# Shaping a minibinder for a Kirola-like protein

A loop tryptophan is the landmark of this site on the target, a Kirola-like protein from asterids. The site also takes in helix and strand residues, both charged and nonpolar.

Target sequence: MGLKGKLVSQIDIKSDGNLFYQIFRERPYDTSVTSPGMIHRVDLHCGEWGTVGSVTLWKFILDGNERVSKEMIEAIDDERKTVTYKVIEGDLAELYKTFKYIISVDSNGDRSLITWTLEYEKKNENVPDPNTMMALCLALTKDIETHNLAQLN

Starting binder, 70 residues: MTERERIIKELEEILEALETAFDGLSKKYREYLRKNPSPDPRTVRAYVAALRVIMRAMADVQRLLTRARR

Backbone model:
Amino acid sequence: MGLKGKLVSQIDIKSDGNLFYQIFRERPYDTSVTSPGMIHRVDLHCGEWGTVGSVTLWKFILDGNERVSKEMIEAIDDERKTVTYKVIEGDLAELYKTFKYIISVDSNGDRSLITWTLEYEKKNENVPDPNTMMALCLALTKDIETHNLAQLN
Amino acid sequence: MTERERIIKELEEILEALETAFDGLSKKYREYLRKNPSPDPRTVRAYVAALRVIMRAMADVQRLLTRARR
Repeated sequence: MGLKGKLVSQIDIKSDGNLFYQIFRERPYDTSVTSPGMIHRVDLHCGEWGTVGSVTLWKFILDGNERVSKEMIEAIDDERKTVTYKVIEGDLAELYKTFKYIISVDSNGDRSLITWTLEYEKKNENVPDPNTMMALCLALTKDIETHNLAQLN
Repeated sequence: MTERERIIKELEEILEALETAFDGLSKKYREYLRKNPSPDPRTVRAYVAALRVIMRAMADVQRLLTRARR
């Protein structure tokens, strides 16, 4: 029962994965429009949108409670369509010594496979695995898919 | 106060106004969705379009602030 862990989930979407990638890559504030019940605000705290080292402030709902997270873009790999967000402050940083979201998009025609990887180290053994955060990530993905498909009509 | 400092202050005030508008409209949209589990698609498109216009304006003002502060 170690403190370091990783959750990986994959979800197939029927819309253009490049549109999905560009939200987290460059325009994460759009999640507050696609998933307004889950993401209330995404603000630029430091740096510039879509740059490595920039910090965004996320205000979101988890288990009915409003949470805040400051997250730095740690890495961008446009060739592999992978972006890494590292939690640096906020509610998750109270439970986890480290916490990262790794988002990868694999496009195949008009469909795409989205891979969410949560890498973390718990501060103590009583901290649960972040299954509720993974559920949030997957719900955001479905909401983005829905909005992107609606825009095609 | 220098002209550069004046411009920065004006941009900060514009950003605050945009943030207030976003918060207000976003709260109305969340309330609409909560009250309407099967929402009217035209109403949803109108909310989304309006919120996106505000978000793009906020992003642009933030970019201008970065330039002015250099």

All structures and binding outcomes here are computed predictions, and none comes from an experiment. Each trial makes one or more substitutions in the baseline, the best binder so far.

## Along the binder's two helices

Trial 1. Would glutamine 62 to histidine be a substitution to regret?

Prediction: Not really; binding is about the same. Neither version has a reliable placement on the target, and the starting design remains the baseline.

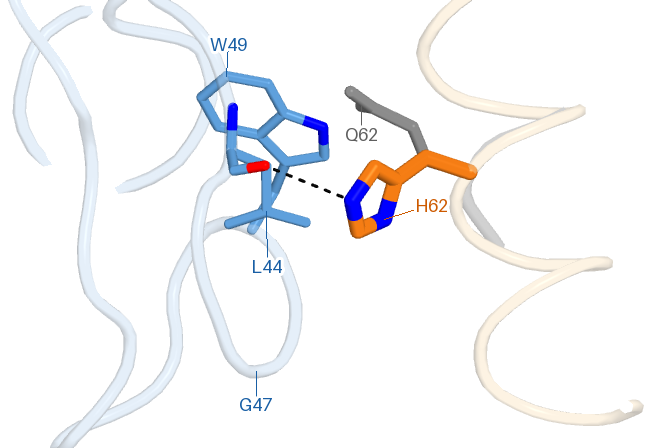
Glutamine 62 to histidine with target Leu44, Gly47 and Trp49, showing the old side chain in gray, the new in orange and target residues in blue. Here and below, any dashes link polar atoms that lie close in one sampled model; the description keeps to bonds found in a majority of the models.

Trial 2. Would the leucine 33 to methionine variant bind the target more or less tightly than the baseline?

Prediction: Less tightly. This first-helix side chain loses its branch, but with neither complex modelled reliably, no contact explains the decline.

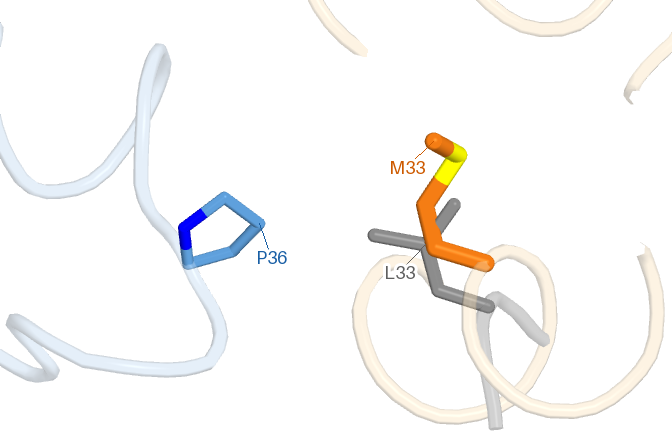
Leucine 33 to methionine, with target Pro36.

Trial 3. Does methionine 55 to tryptophan weaken binding?

Prediction: Yes, it does. The second helix gains a bulky ring, though the binder's placement stays too uncertain to blame a clash.

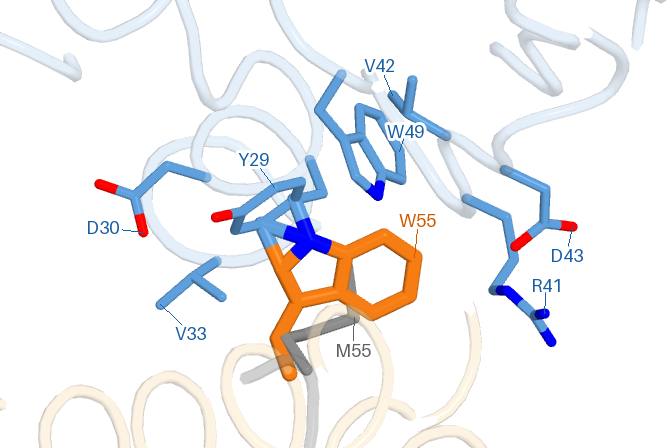
Methionine 55 to tryptophan, with target residues including Tyr29, Val33 and Asp43.

Trial 4. Would skipping glutamine 62 to phenylalanine mean missing a better binder?

Prediction: No, binding declines. Polar histidine is tolerated here, so losing polarity may matter, but there are no dependable contacts to confirm it.

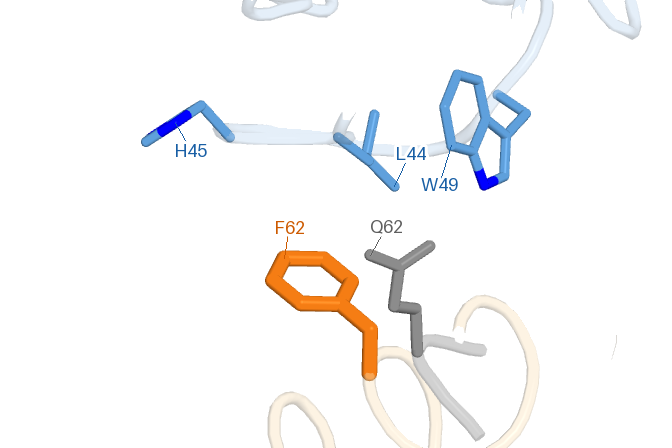
Glutamine 62 to phenylalanine, with target Leu44, His45 and Trp49.

## The target's Asp30 helix and Gly47 loop

Trial 5. Would we regret pairing arginine 52 to methionine with arginine 56 to histidine?

Prediction: No, binding improves greatly. The binder now takes a well-defined position, with its Met52 against target Asp30 and Val33. Its His56 rests on target Tyr29 and hydrogen-bonds to Asp30. This partly nonpolar patch may suit the pair better than two long, charged arginines, though the trial cannot divide the credit. Both enter the baseline.

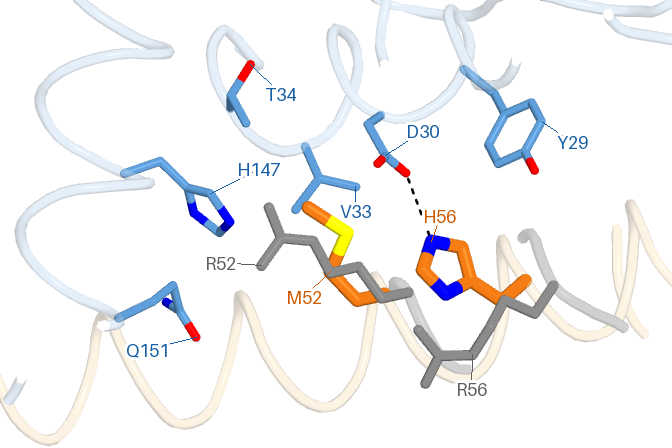
Arginine 52 to methionine and arginine 56 to histidine, with target residues including Tyr29, Asp30 and Val33.

Trial 6. Is binding stronger or weaker with threonine 66 to serine?

Prediction: Stronger. Late in the second helix, threonine leans on target Glu48, whereas serine hydrogen-bonds to the target's Gly47 backbone. Binder Ala59 gains packing and a backbone hydrogen bond with target Trp49, and binder Gln62 gains a hydrogen bond to target Asp43. Removing a methyl group may let the helix settle better. Ser66 is kept.

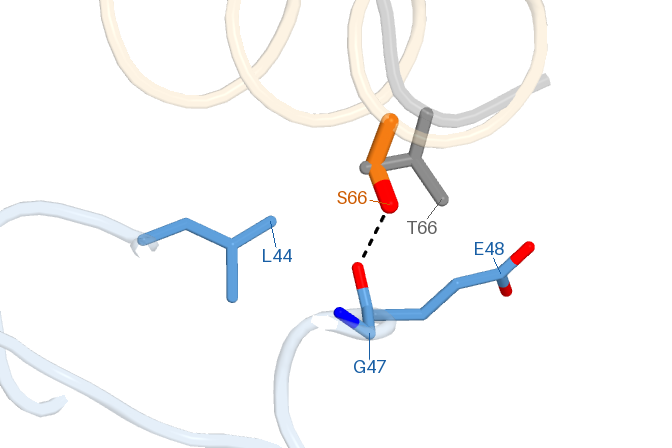
Threonine 66 to serine, with target Leu44, Gly47 and Glu48 and the old binder superimposed on the new pose.

Trial 7. Does returning methionine 52 to arginine reduce binding?

Prediction: Yes, it binds less well. Arginine forms a salt bridge with target Asp30 and still touches Val33, but binder Phe22 loses its contact with that valine. The added charge pair apparently cannot make up for poorer nonpolar packing. Met52 stays.

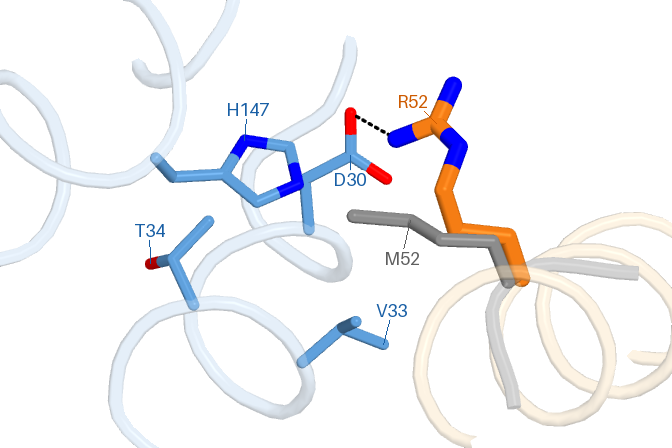
Methionine 52 to arginine, with target Asp30, Val33, Thr34 and His147.

## The binder's first helix

Trial 8. Would passing over alanine 17 to proline cost us a better binder?

Prediction: Yes, it binds better. Neither residue makes lasting contact with the target, and proline usually disrupts helices, so the gain is unexplained. Pro17 joins the baseline.

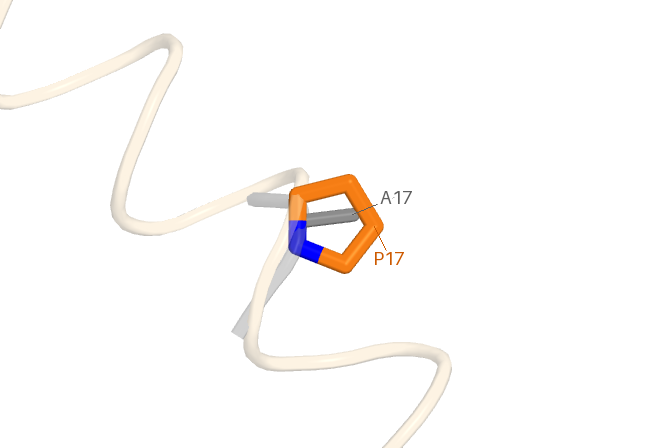
Alanine 17 to proline, with no target residue near enough to draw.

Trial 9. Is phenylalanine 22 to valine, with aspartate 23 to leucine, a combination to regret?

Prediction: Probably; binding gets worse. Binder Phe22 lies against target Val33 and Arg41, contacts the shorter valine does not maintain. Leucine touches target Arg41 but cannot replace the aspartate's salt bridge, and binder Glu19 loses its bridge too. Hydrogen bonds also rearrange along the second helix. Either substitution could be responsible.

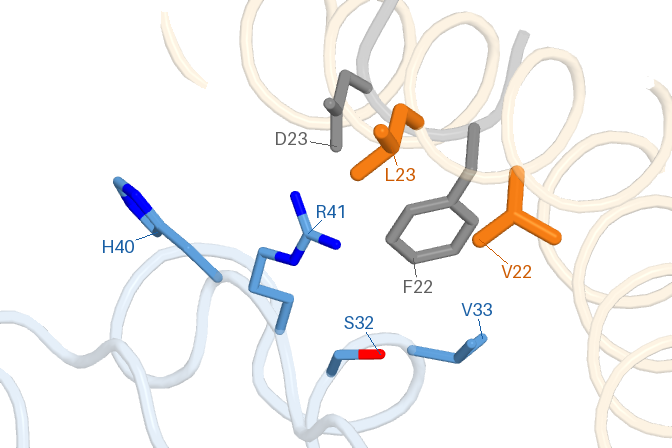
Phenylalanine 22 to valine and aspartate 23 to leucine, with target Ser32, Val33, His40 and Arg41.

## Around target Trp49, Arg41 and beyond

Trial 10. Do alanine 59 to isoleucine and arginine 67 to lysine together help or hurt binding?

Prediction: They hurt it badly. Isoleucine still meets target Tyr29 and Trp49, but the backbone hydrogen bond to Trp49 disappears, and binder His56 lets go of target Tyr29 and Asp30. Lysine loses arginine's packing and salt bridge with target Glu48. Extra bulk at binder position 59 may displace the helix, though the two effects are not separated.

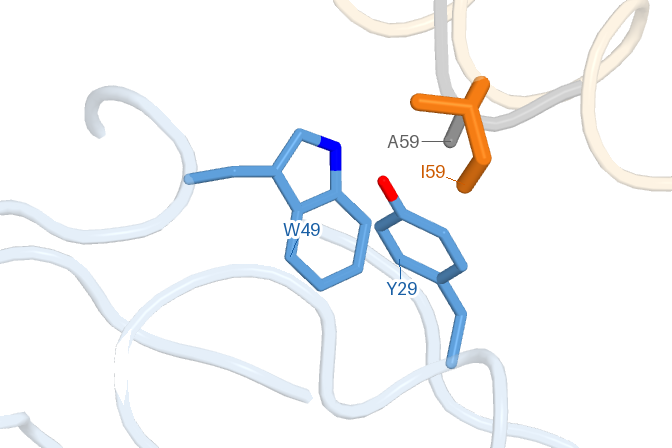
Alanine 59 to isoleucine, with target Tyr29 and Trp49.

Trial 11. Does binding suffer with threonine 43 to valine?

Prediction: No, it holds about level. A hydroxyl becomes a methyl at a second-helix position that makes no consistent target contact either way. The baseline keeps threonine.

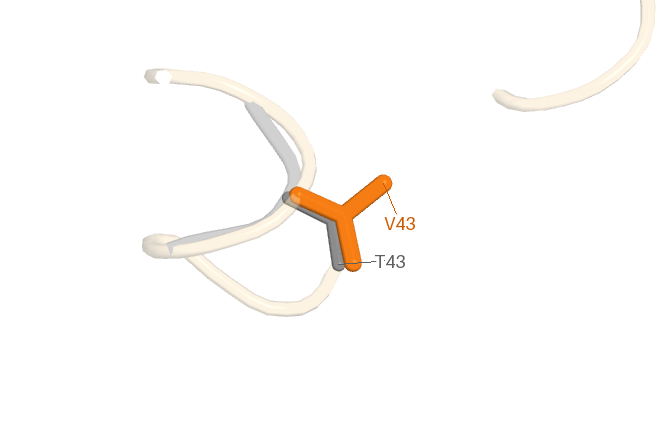
Threonine 43 to valine, with no target residue close enough to show.

Trial 12. Would leaving out phenylalanine 22 to glutamine plus arginine 70 to lysine forfeit an improvement?

Prediction: No, binding falls sharply. Glutamine hydrogen-bonds to target Arg41 but gives up the ring's packing on Val33 and Arg41. At the binder's tip, lysine trades a glancing contact with target Gly47 for a salt bridge to Glu48. Meanwhile, binder Glu19 loses its bridge to target Arg41, and binder Ala59 leaves target Trp49. Losing Phe22 is a plausible cause, as in trial 9, but it is never tested alone.

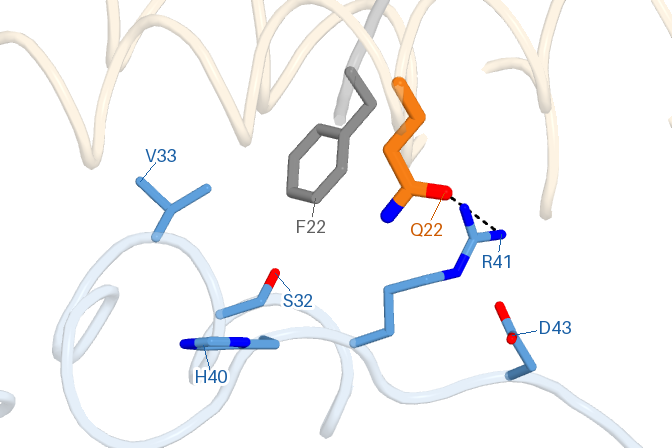
Phenylalanine 22 to glutamine, with target residues including Val33 and Arg41.

Trial 13. Would we be sorry to order serine 26 to tyrosine?

Prediction: Probably; binding is much worse. This first-helix serine has no regular target contact, yet with tyrosine the binder can no longer be placed reliably. There may be no room for a large ring.

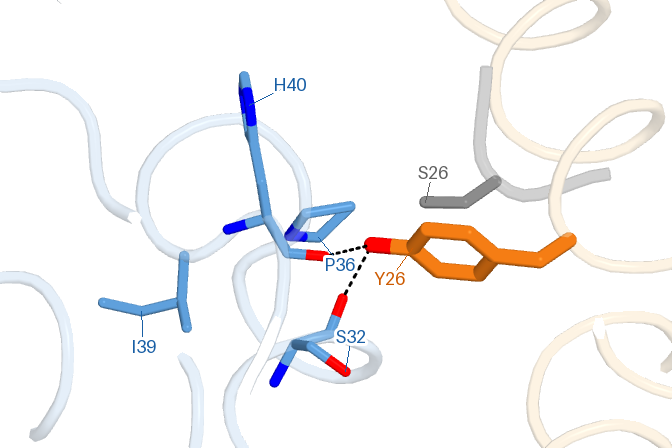
Serine 26 to tyrosine, with target Ser32, Pro36, Ile39 and His40.

## From target Tyr29 across to Glu48

Trial 14. Does binding rise or fall with methionine 55 to glutamine and histidine 56 to arginine?

Prediction: Neither; it is about the same. Glutamine preserves methionine's contact with target Tyr29 and adds a hydrogen bond to Ser32. Arginine loses histidine's hold on target Tyr29 and Asp30. A gain may offset a loss, or both may be minor. Neither substitution is kept.

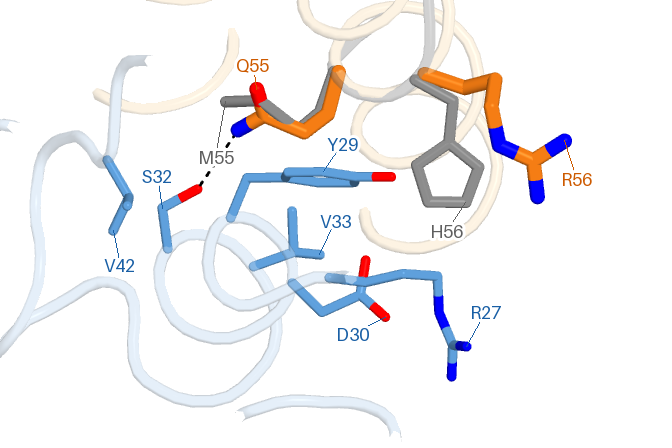
Methionine 55 to glutamine and histidine 56 to arginine, with target residues including Tyr29, Asp30 and Ser32.

Trial 15. Does glutamate 19 to alanine loosen binding?

Prediction: No, it binds about as well. The first helix loses a salt bridge to target Arg41, which alanine only grazes. Binder Asp23 also pairs with that arginine and may be enough. The baseline keeps Glu19.

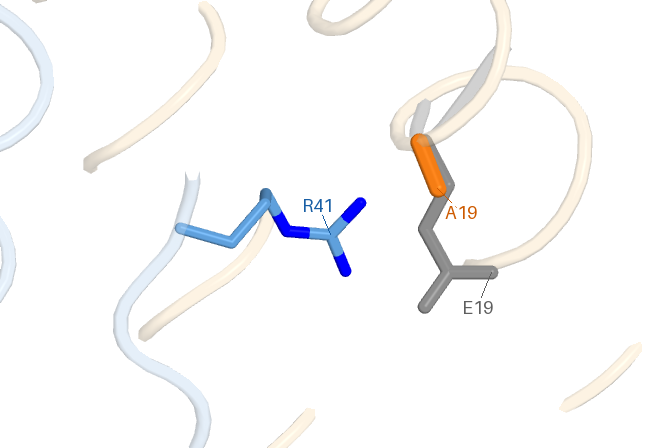
Glutamate 19 to alanine, with target Arg41.

Trial 16. Would dropping methionine 55 to arginine mean overlooking a better binder?

Prediction: Yes, binding improves. Arginine retains the contact with target Tyr29, adds packing on Val33, hydrogen-bonds to the Val42 backbone and forms a salt bridge with Asp43. Its long stem and charged tip seem to suit this junction of helix and strand, despite the like charge of target Arg41 nearby. Binder Glu19 and Gln62 also gain packing on target Arg41 and Trp49, respectively. Arg55 is carried forward.

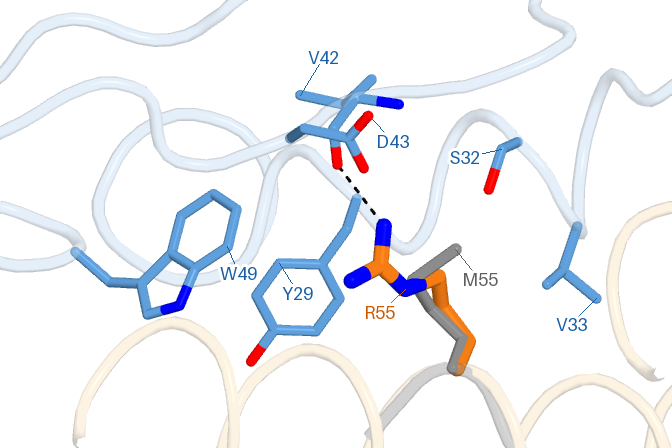
Methionine 55 to arginine, with target residues including Tyr29, Val33, Val42 and Asp43.

Trial 17. Would arginine 70 to glutamine give cause for regret?

Prediction: Not really; binding is essentially unchanged. The baseline's terminal arginine now forms a salt bridge with target Glu48, while glutamine finds no steady partner. Binder Arg67 also pairs with that glutamate, perhaps making the bridge dispensable. The baseline stands.

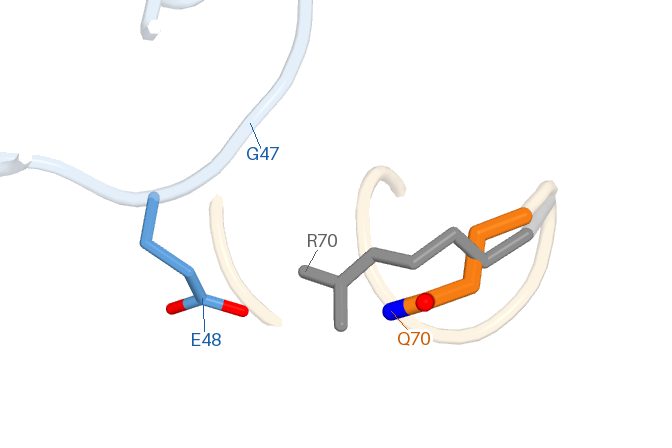
Arginine 70 to glutamine, with target Gly47 and Glu48.

## The whole interface

The best design comes from trial 16 and carries Pro17, Met52, Arg55, His56 and Ser66. It is predicted to bind far better than the start, with a confidently modelled interface.

Final sequence: MTERERIIKELEEILEPLETAFDGLSKKYREYLRKNPSPDPRTVRAYVAALMVIRHAMADVQRLLSRARR

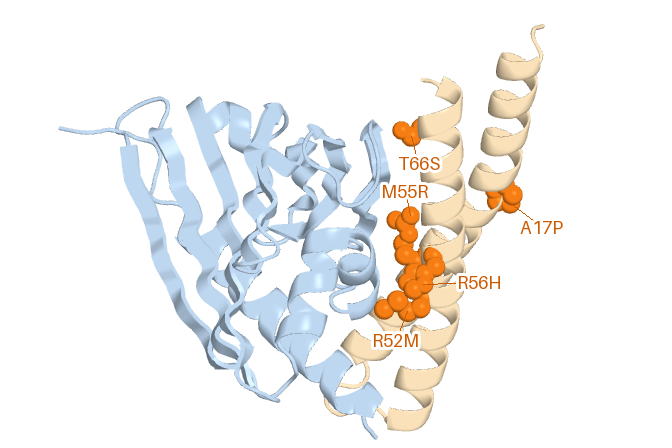
The final complex, with the target in pale blue, the binder in pale orange and side chains that differ from the start as orange spheres.

On the binder's second helix, the predictions favor methionine over arginine at 52, against target Val33, and arginine at 55, reaching from target Tyr29 to Asp43. They favor a small hydroxyl side chain at 66, beside the target's Gly47 backbone. Binder Ala59 and Gln62 cover target Trp49, and binder Arg67 pairs with target Glu48, though their individual worth is less certain. Binder His56 engages target Tyr29 and Asp30 but may be replaceable.

On the first helix, paired substitutions suggest keeping an aromatic ring at 22, against target Val33 and Arg41, and an acid at 23 to meet that arginine. Proline at 17 is favored for reasons the contacts do not reveal.

The predictions disfavor tyrosine at binder position 26, and isoleucine at 59 combined with lysine at 67. Large rings at 55 and 62 also fare poorly, although they are tried only in the starting design. Salt bridges alone are a poor guide: those from binder positions 19 and 70 can each go at little predicted cost, while the favored one at 55 comes with both packing and a hydrogen bond.